# Fitting a minibinder to ribosome-binding factor A

The target is ribosome-binding factor A from Desulfovibrionaceae, a bacterial protein that helps the small ribosomal subunit mature. The site spans an early helix, neighboring strands, and a loop leading into a helix near the C-terminus.

Target sequence: MKTSTSRRSVKMGDQIMREIATMLIEEIGDPRLEMVSISGVRMNKDNKIAEVMFTMAGDKEKIAAAVKALDKAKGYMRSKLSKRIRVRQIPELRFVHDNFLEEMVYGSSTERDMSDS

The starting binder, 94 residues long: SQEEKKRALKEKLVSFQDVYQALGVEAKAEKLERDADELIDAMVEAYGVSRERARELYEKFASFLIKYMEDPAEYYRKEEKYEDDYEEVFSFLQ

The two are predicted to dock like this:
């Protein structure tokens, strides 16, 4: 079951993923983000929220610090995205530590569902 | 205890996502080979399977991990957890 909305959201998520990854490497020098790698982006149904999943080496404290640093950089990143992606509305960025493999190994799903997050 | 061994093994496997994501393709494969004996032994100890069986399951896990790491965004796009070929290894671990 495919829709044109699903394809457009995928394209937008991919563009956001590439731009954020570039900004992390080239423009954002926060040492808490040095080891962050972007795993993927999921858009909600109306493309107003981009859930940005990341991985990084580190313990829970370093991961929490990375989330705080990403949250502080949101405005800067949204401002840069508005200049690099041609859309009428840049989505809100929500950074989430990627738990994909944990879900596969343990079998329990997180209740994270992006439809209204 | 056996449950503690299973938990330790699962925690180690889960950590691979963060550790291996930072490595290039060749480095991922090399590290998976270097880690193989340790993880296979841990599977034998935690689950009581033969070493031959544990090796088969580890190789499936390693194959999945490499495939996922090549394009993690694709798995998020598809909203599928894994291909049916990997059901055996994830059912085993769970």
């Amino acid at each position: 079951m495919k829709t044109s909305t699903s394809r457009r959201s995928v394209k937008m998520g991919d563009q956001i993923m590439r731009e954020i990854a570039t900004m992390l490497i080239e423009e954002i020098g926060d040492p808490r983000l040095e080891m962050v790698s972007i795993s993927g982006v999921r858009m909600n149904k109306d493309n107003k929220i981009a859930e940005v999943m990341f991985t990084m080496a580190g313990d829970k404290e370093k991961i929490a610090a990375a989330v705080k640093a990403l949250d502080k950089a949101k405005g800067y990143m949204r401002s840069k995205l508005s200049k690099r992606i041609r859309v009428r509305q840049i989505p809100e960025l929500r950074f989430v530590h990627d738990n994909f493999l944990e879900e596969m190994v343990y079998g329990s799903s997180t209740e994270r569902d992006m439809s209204d997050s | 205890s056996q449950e503690e061994k299973k938990r330790a093994l699962k925690e180690k496997l889960v950590s691979f996502q963060d550790v291996y994501q930072a490595l290039g393709v060749e480095a991922k494969a090399e590290k998976l080979e270097r880690d193989a004996d340790e993880l296979i032994d841990a599977m034998v100890e935690a689950y009581g399977v033969s070493r031959e069986r544990a090796r088969e399951l580890y190789e499936k896990f390693a194959s999945f991990l490499i495939k996922y790491m090549e394009d993690p965004a694709e798995y998020y796009r598809k909203e599928e957890k894994y291909e049916d070929d990997y059901e055996e290894v994830f059912s085993f671990l769970q």

All structures and binding outcomes here come from computation, and none is measured. Each candidate edits the parent sequence, meaning the best design so far, and is compared with it.

## The binder's fourth helix

True or false: with Y76T, is the binder predicted to bind less well than the parent sequence? True, and the edit is dropped. The binder's Tyr76 lies against the target's Ser39, Arg42, Met53, Asp98 and Phe100, and hydrogen-bonds to Asp98. With threonine, the binder cannot be placed reliably. This short side chain probably cannot bridge the strands and loop as tyrosine does.

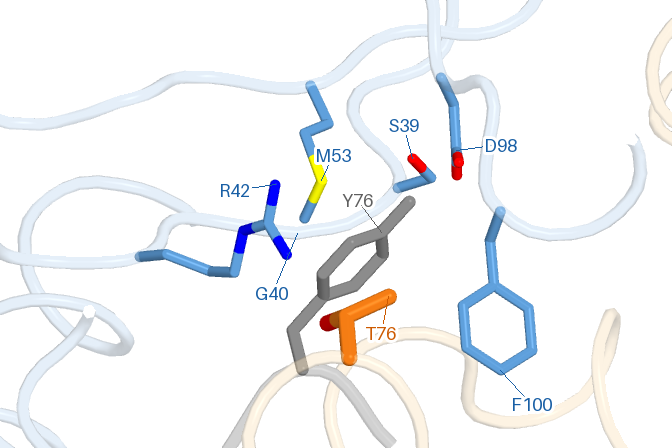
Y76T, with the old side chain gray, the new one orange, and target residues including Arg42, Met53, Asp98 and Phe100 blue. Here and below, any dashes link polar atoms that lie close in one sampled model; the text goes by what most predictions agree on, which may be fewer bonds.

Does F90Q make the binder stick better to the target? Yes, predicted binding improves. The binder's Phe90 rests on the target's Met104. Glutamine keeps that contact, reaches Gly107 and hydrogen-bonds to the backbone of Glu103, suggesting that a polar tip suits this end of the target helix.

Elsewhere, the binder's Phe61 and Tyr86 now meet target Met104, and its Leu65 meets target Leu101, while its Asp18 loses hydrogen bonds to target Met56 and His97. The benefit may partly reflect this wider shift. F90Q joins the parent sequence.

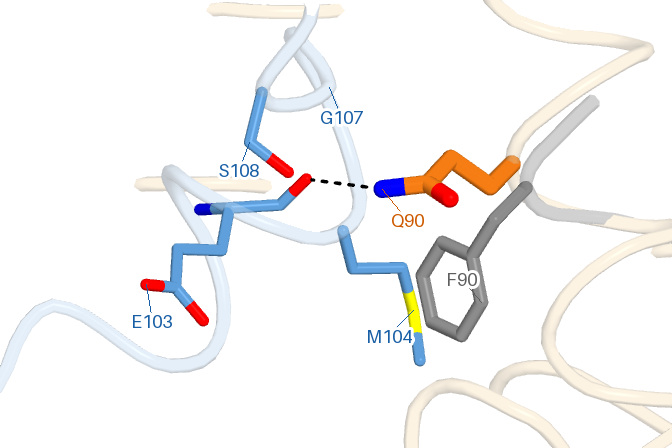
F90Q near target Glu103, Met104 and Gly107, with the old binder laid onto the new pose.

Does the Q90R candidate retain, exceed or fall short of the parent's predicted binding? It falls short. Arginine still touches the target's Met104 but gives up the Glu103 backbone bond and the Gly107 contact. A new hydrogen bond from the binder's Gln94 to the backbone of target Met104 apparently does not compensate, so Gln90 stays.

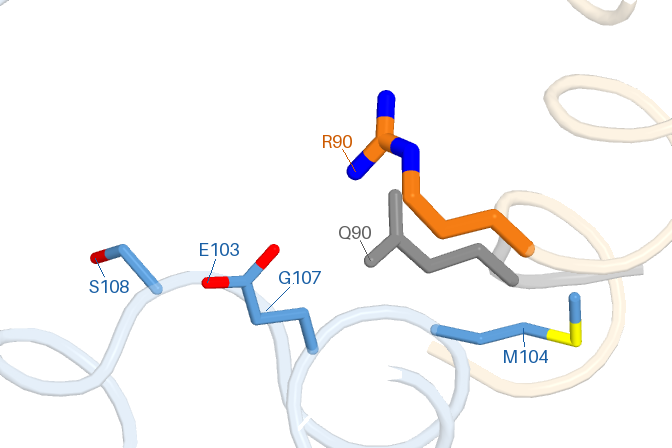
Q90R beside target Glu103, Met104 and Gly107.

## The binder's third helix

What is the predicted effect of Y68L on binding? Negative, and strongly so. The binder's Tyr68 hydrogen-bonds to the target's Asp98 and leans on Phe100, whereas the leucine candidate has no dependable bound arrangement. Leucine offers neither a hydroxyl nor an aromatic ring, and either absence could matter.

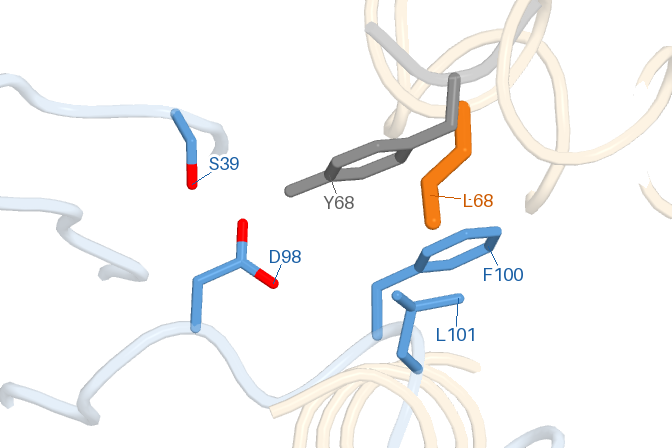
Y68L laid onto the earlier design's pose, with target Ser39, Asp98, Phe100 and Leu101.

In what direction, if any, does F64L move predicted binding? Upward. In the parent, the binder's Phe64 sits against the target's Met104, and leucine does too. Around it, binder Tyr68 gains packing against target Asp98, binder Glu79 forms a salt bridge with target Arg42, and binder Tyr86 hydrogen-bonds to the backbone of target Met104, although binder Gln17 loses a bond to Asp98. The smaller side chain may let its neighbors settle closer. F64L is carried forward.

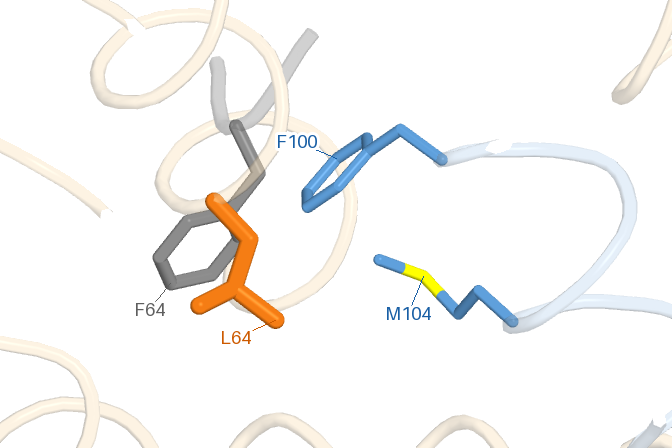
F64L next to target Phe100 and Met104.

## The rim and beyond

Is it true that K28V leaves binding unaffected? No, predicted binding rises, and the edit enters the parent sequence. Neither lysine nor valine at this position in the binder's second helix makes lasting contact with the target. Binder Gln17 even loses its packing and hydrogen bond with target Leu101, so the contacts do not explain the gain.

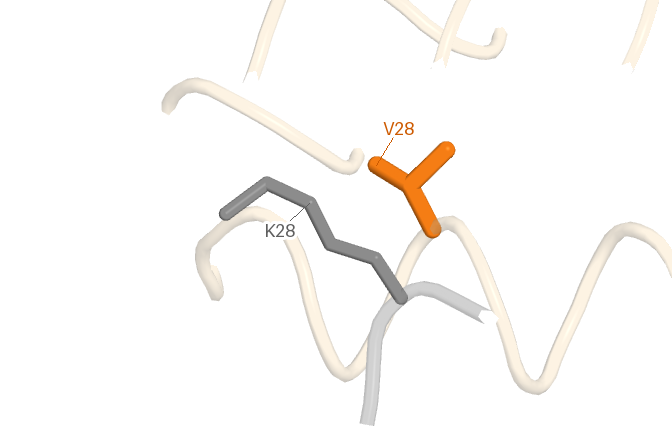
K28V, with no target residue near enough to draw.

True or false: does K78N weaken predicted binding? False, it stays about level. Although this position lies in the binder's fourth helix, neither lysine nor asparagine steadily engages the target, which may be why the charge is dispensable. The parent keeps Lys78.

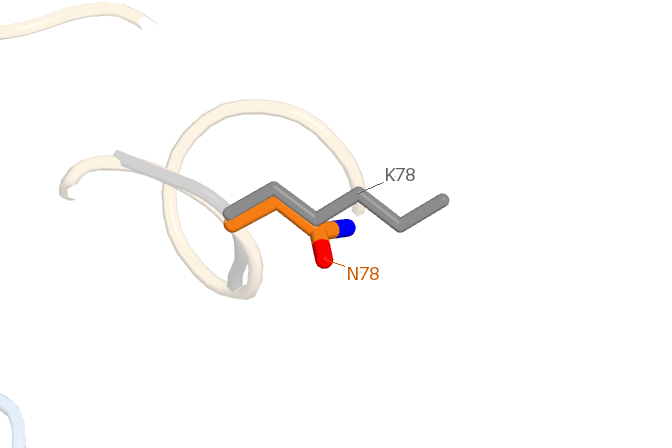
K78N, with no target residue within drawing range.

In your view, does F16Y give the binder a better grip? No, modelled binding stays roughly where it is, and the edit is left out. Phe16, in the binder's first helix, only grazes the target's Leu101. Tyrosine does the same, and its hydroxyl appears to find no target partner.

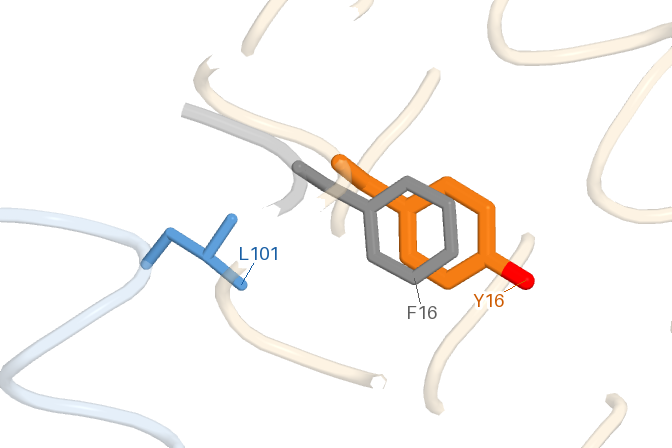
F16Y alongside target Leu101.

Does the E11R candidate match, surpass or trail the parent's predicted binding? It trails, so the binder keeps Glu11. Both side chains merely brush the target's Tyr106, leaving the drop unexplained by contacts. Reversing the charge might disturb the binder's own lysine-rich first helix.

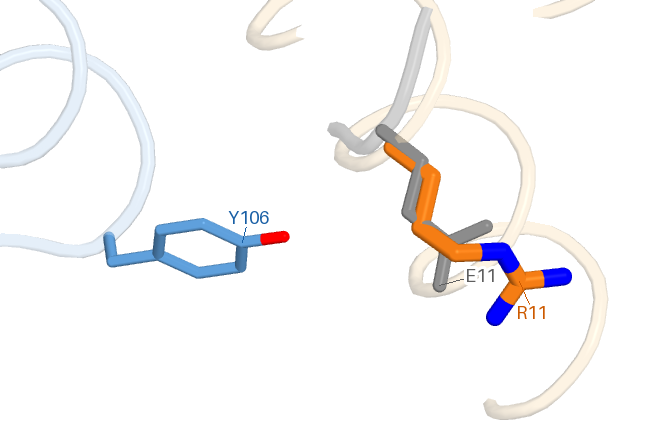
E11R near target Tyr106.

## The target's early helix

How does R77F affect computed binding? Negatively, by a large margin. The binder's Arg77 lies against the target's Asp14 and forms a salt bridge with it. Phenylalanine cannot pair with that charge and only skims target Val10 and Asp14. The binder's Glu80 also loses its packing against target Thr5.

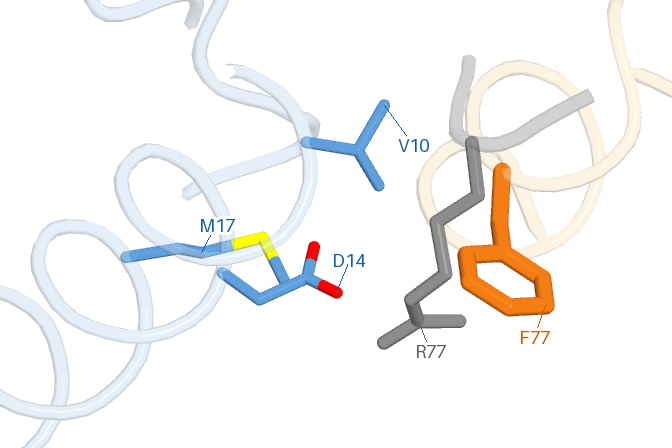
R77F facing target Val10, Asp14 and Met17.

Which way, if any, does R77W shift predicted binding? Far downward. Tryptophan does settle on the target's Val10, but the salt bridge disappears, as does packing of binder Tyr76 on target Ser39 and binder Glu80 on target Thr5. Both aromatic edits suggest that hydrophobic bulk is a poor substitute for charge pairing here. Arg77 remains.

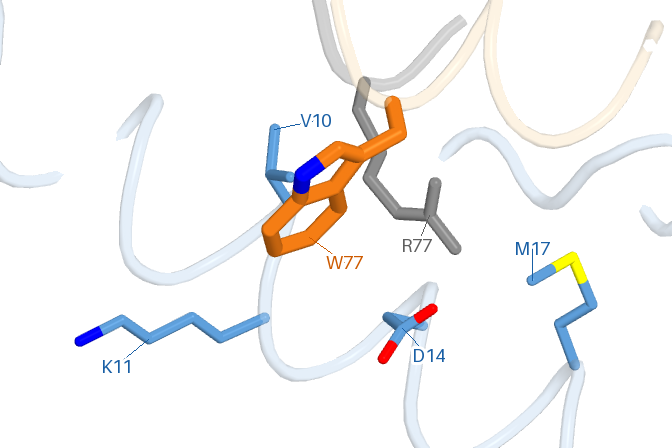
R77W facing target Val10, Lys11, Asp14 and Met17.

## Around the target's Phe100

Is it true that L64I makes no difference to binding? No, predicted binding drops. Isoleucine touches the target's Phe100 as well as Met104, where leucine touches only the latter, so an added contact need not help. Isoleucine branches close to the backbone, which may suit this helical position less well.

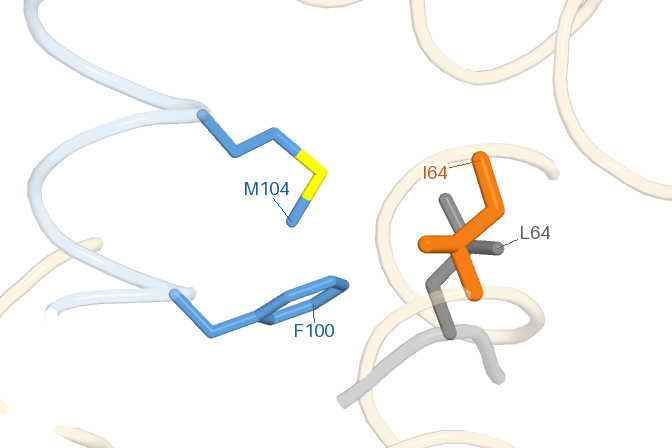
L64I beside target Phe100 and Met104.

True or false: with L64M, is the binder expected to bind less well than its parent? True, far less well. Leucine's packing on the target's Met104 gives way to glancing contact with Phe100 and Met104. Binder Gln21 gains a hydrogen bond to the backbone of target Met56, while binder Glu80 stops packing on target Thr5. Since phenylalanine, isoleucine and methionine are all hydrophobic, leucine's advantage probably lies in its shape. Leu64 stays.

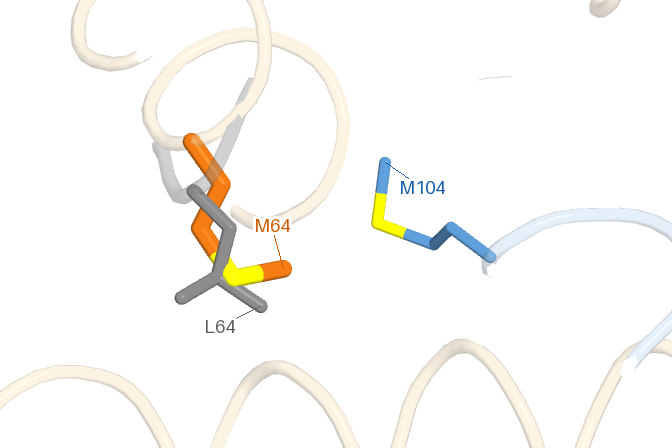
L64M beside target Met104.

Would you expect Y68H to make the binder hold on better? No, predicted binding becomes much worse. Histidine preserves the hydrogen bond to the target's Asp98 and the contact with Phe100, but it no longer packs against Asp98, and binder Tyr76 loses target Ser39. Together with Y68L, this suggests that the position needs tyrosine's size and reach as well as a hydrogen bond. The parent keeps Tyr68.

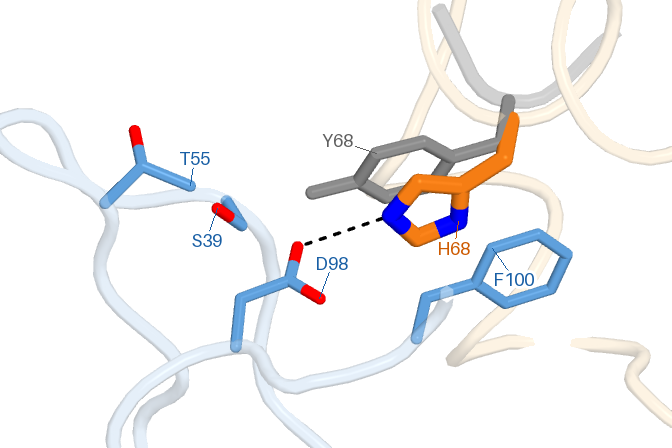
Y68H among target Ser39, Thr55, Asp98 and Phe100.

## The flanks of the binder's fourth helix

Does the A73F candidate retain, exceed or fall short of the parent's modelled binding? It falls far short and is set aside. The binder's Ala73 nestles against the target's Met17 and makes a backbone-to-backbone hydrogen bond with Ser39. Phenylalanine keeps the Met17 contact but loses that bond, and binder Glu80 no longer packs on target Thr5. The bulky ring probably holds the backbones apart.

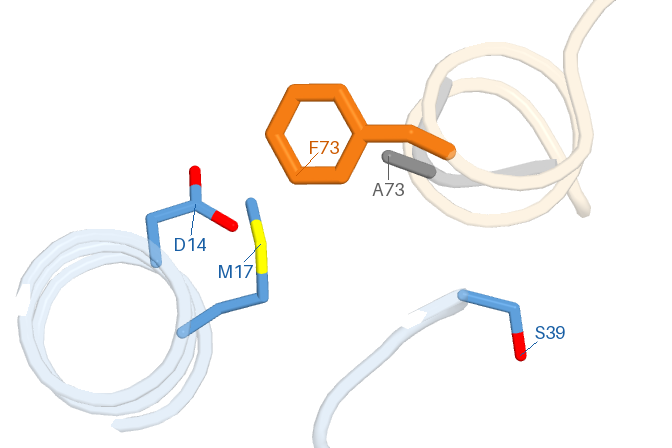
A73F with target Asp14, Met17 and Ser39.

What verdict describes the predicted effect of Q94S on binding? Neutral. In the parent, the binder's terminal Gln94 only brushes the target's Val105, Tyr106 and Gly107. Serine rests against Tyr106 with no clear benefit, perhaps because a chain end is mobile. Gln94 is kept.

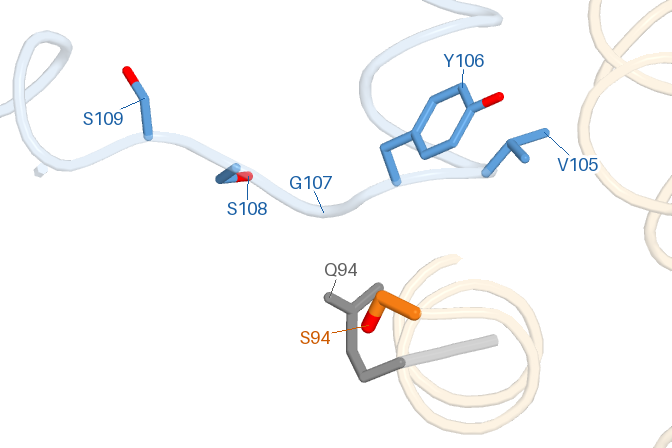
Q94S near target Val105, Tyr106 and Gly107.

## The whole interface

The best design carries K28V/F64L/F90Q and is predicted to bind far better than the start, with a confidently modelled interface.

Its sequence: SQEEKKRALKEKLVSFQDVYQALGVEAVAEKLERDADELIDAMVEAYGVSRERARELYEKFASLLIKYMEDPAEYYRKEEKYEDDYEEVQSFLQ

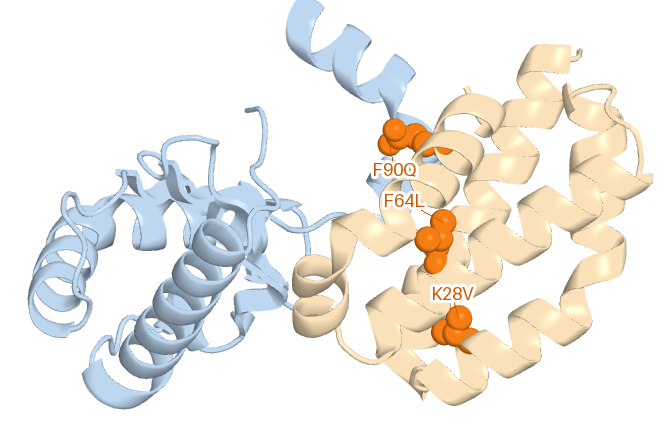
The final complex, with the target pale blue, the binder pale orange and the K28V/F64L/F90Q side chains as orange spheres.

The predictions favor tyrosines at binder positions 68 and 76, both hydrogen-bonded to the target's Asp98, and arginine at 77 to pair with target Asp14. They favor a small residue at binder position 73, where the backbone meets target Ser39. Along the target's C-terminal helix, they prefer leucine at 64 against Met104 and glutamine at 90 to reach the Glu103 backbone. The binder's Val14, Phe61, Leu65 and Tyr86 cover more of that helix's hydrophobic face, though no edit tests them. Valine is preferred to lysine at binder position 28, for reasons the contacts leave open.

On the binder, the predictions argue against shrinking either tyrosine, placing aromatic bulk at 73 or 77, treating hydrophobic residues at 64 as interchangeable, or putting arginine at 11 or 90. The edits tried at 16, 78 and 94 make little predicted difference.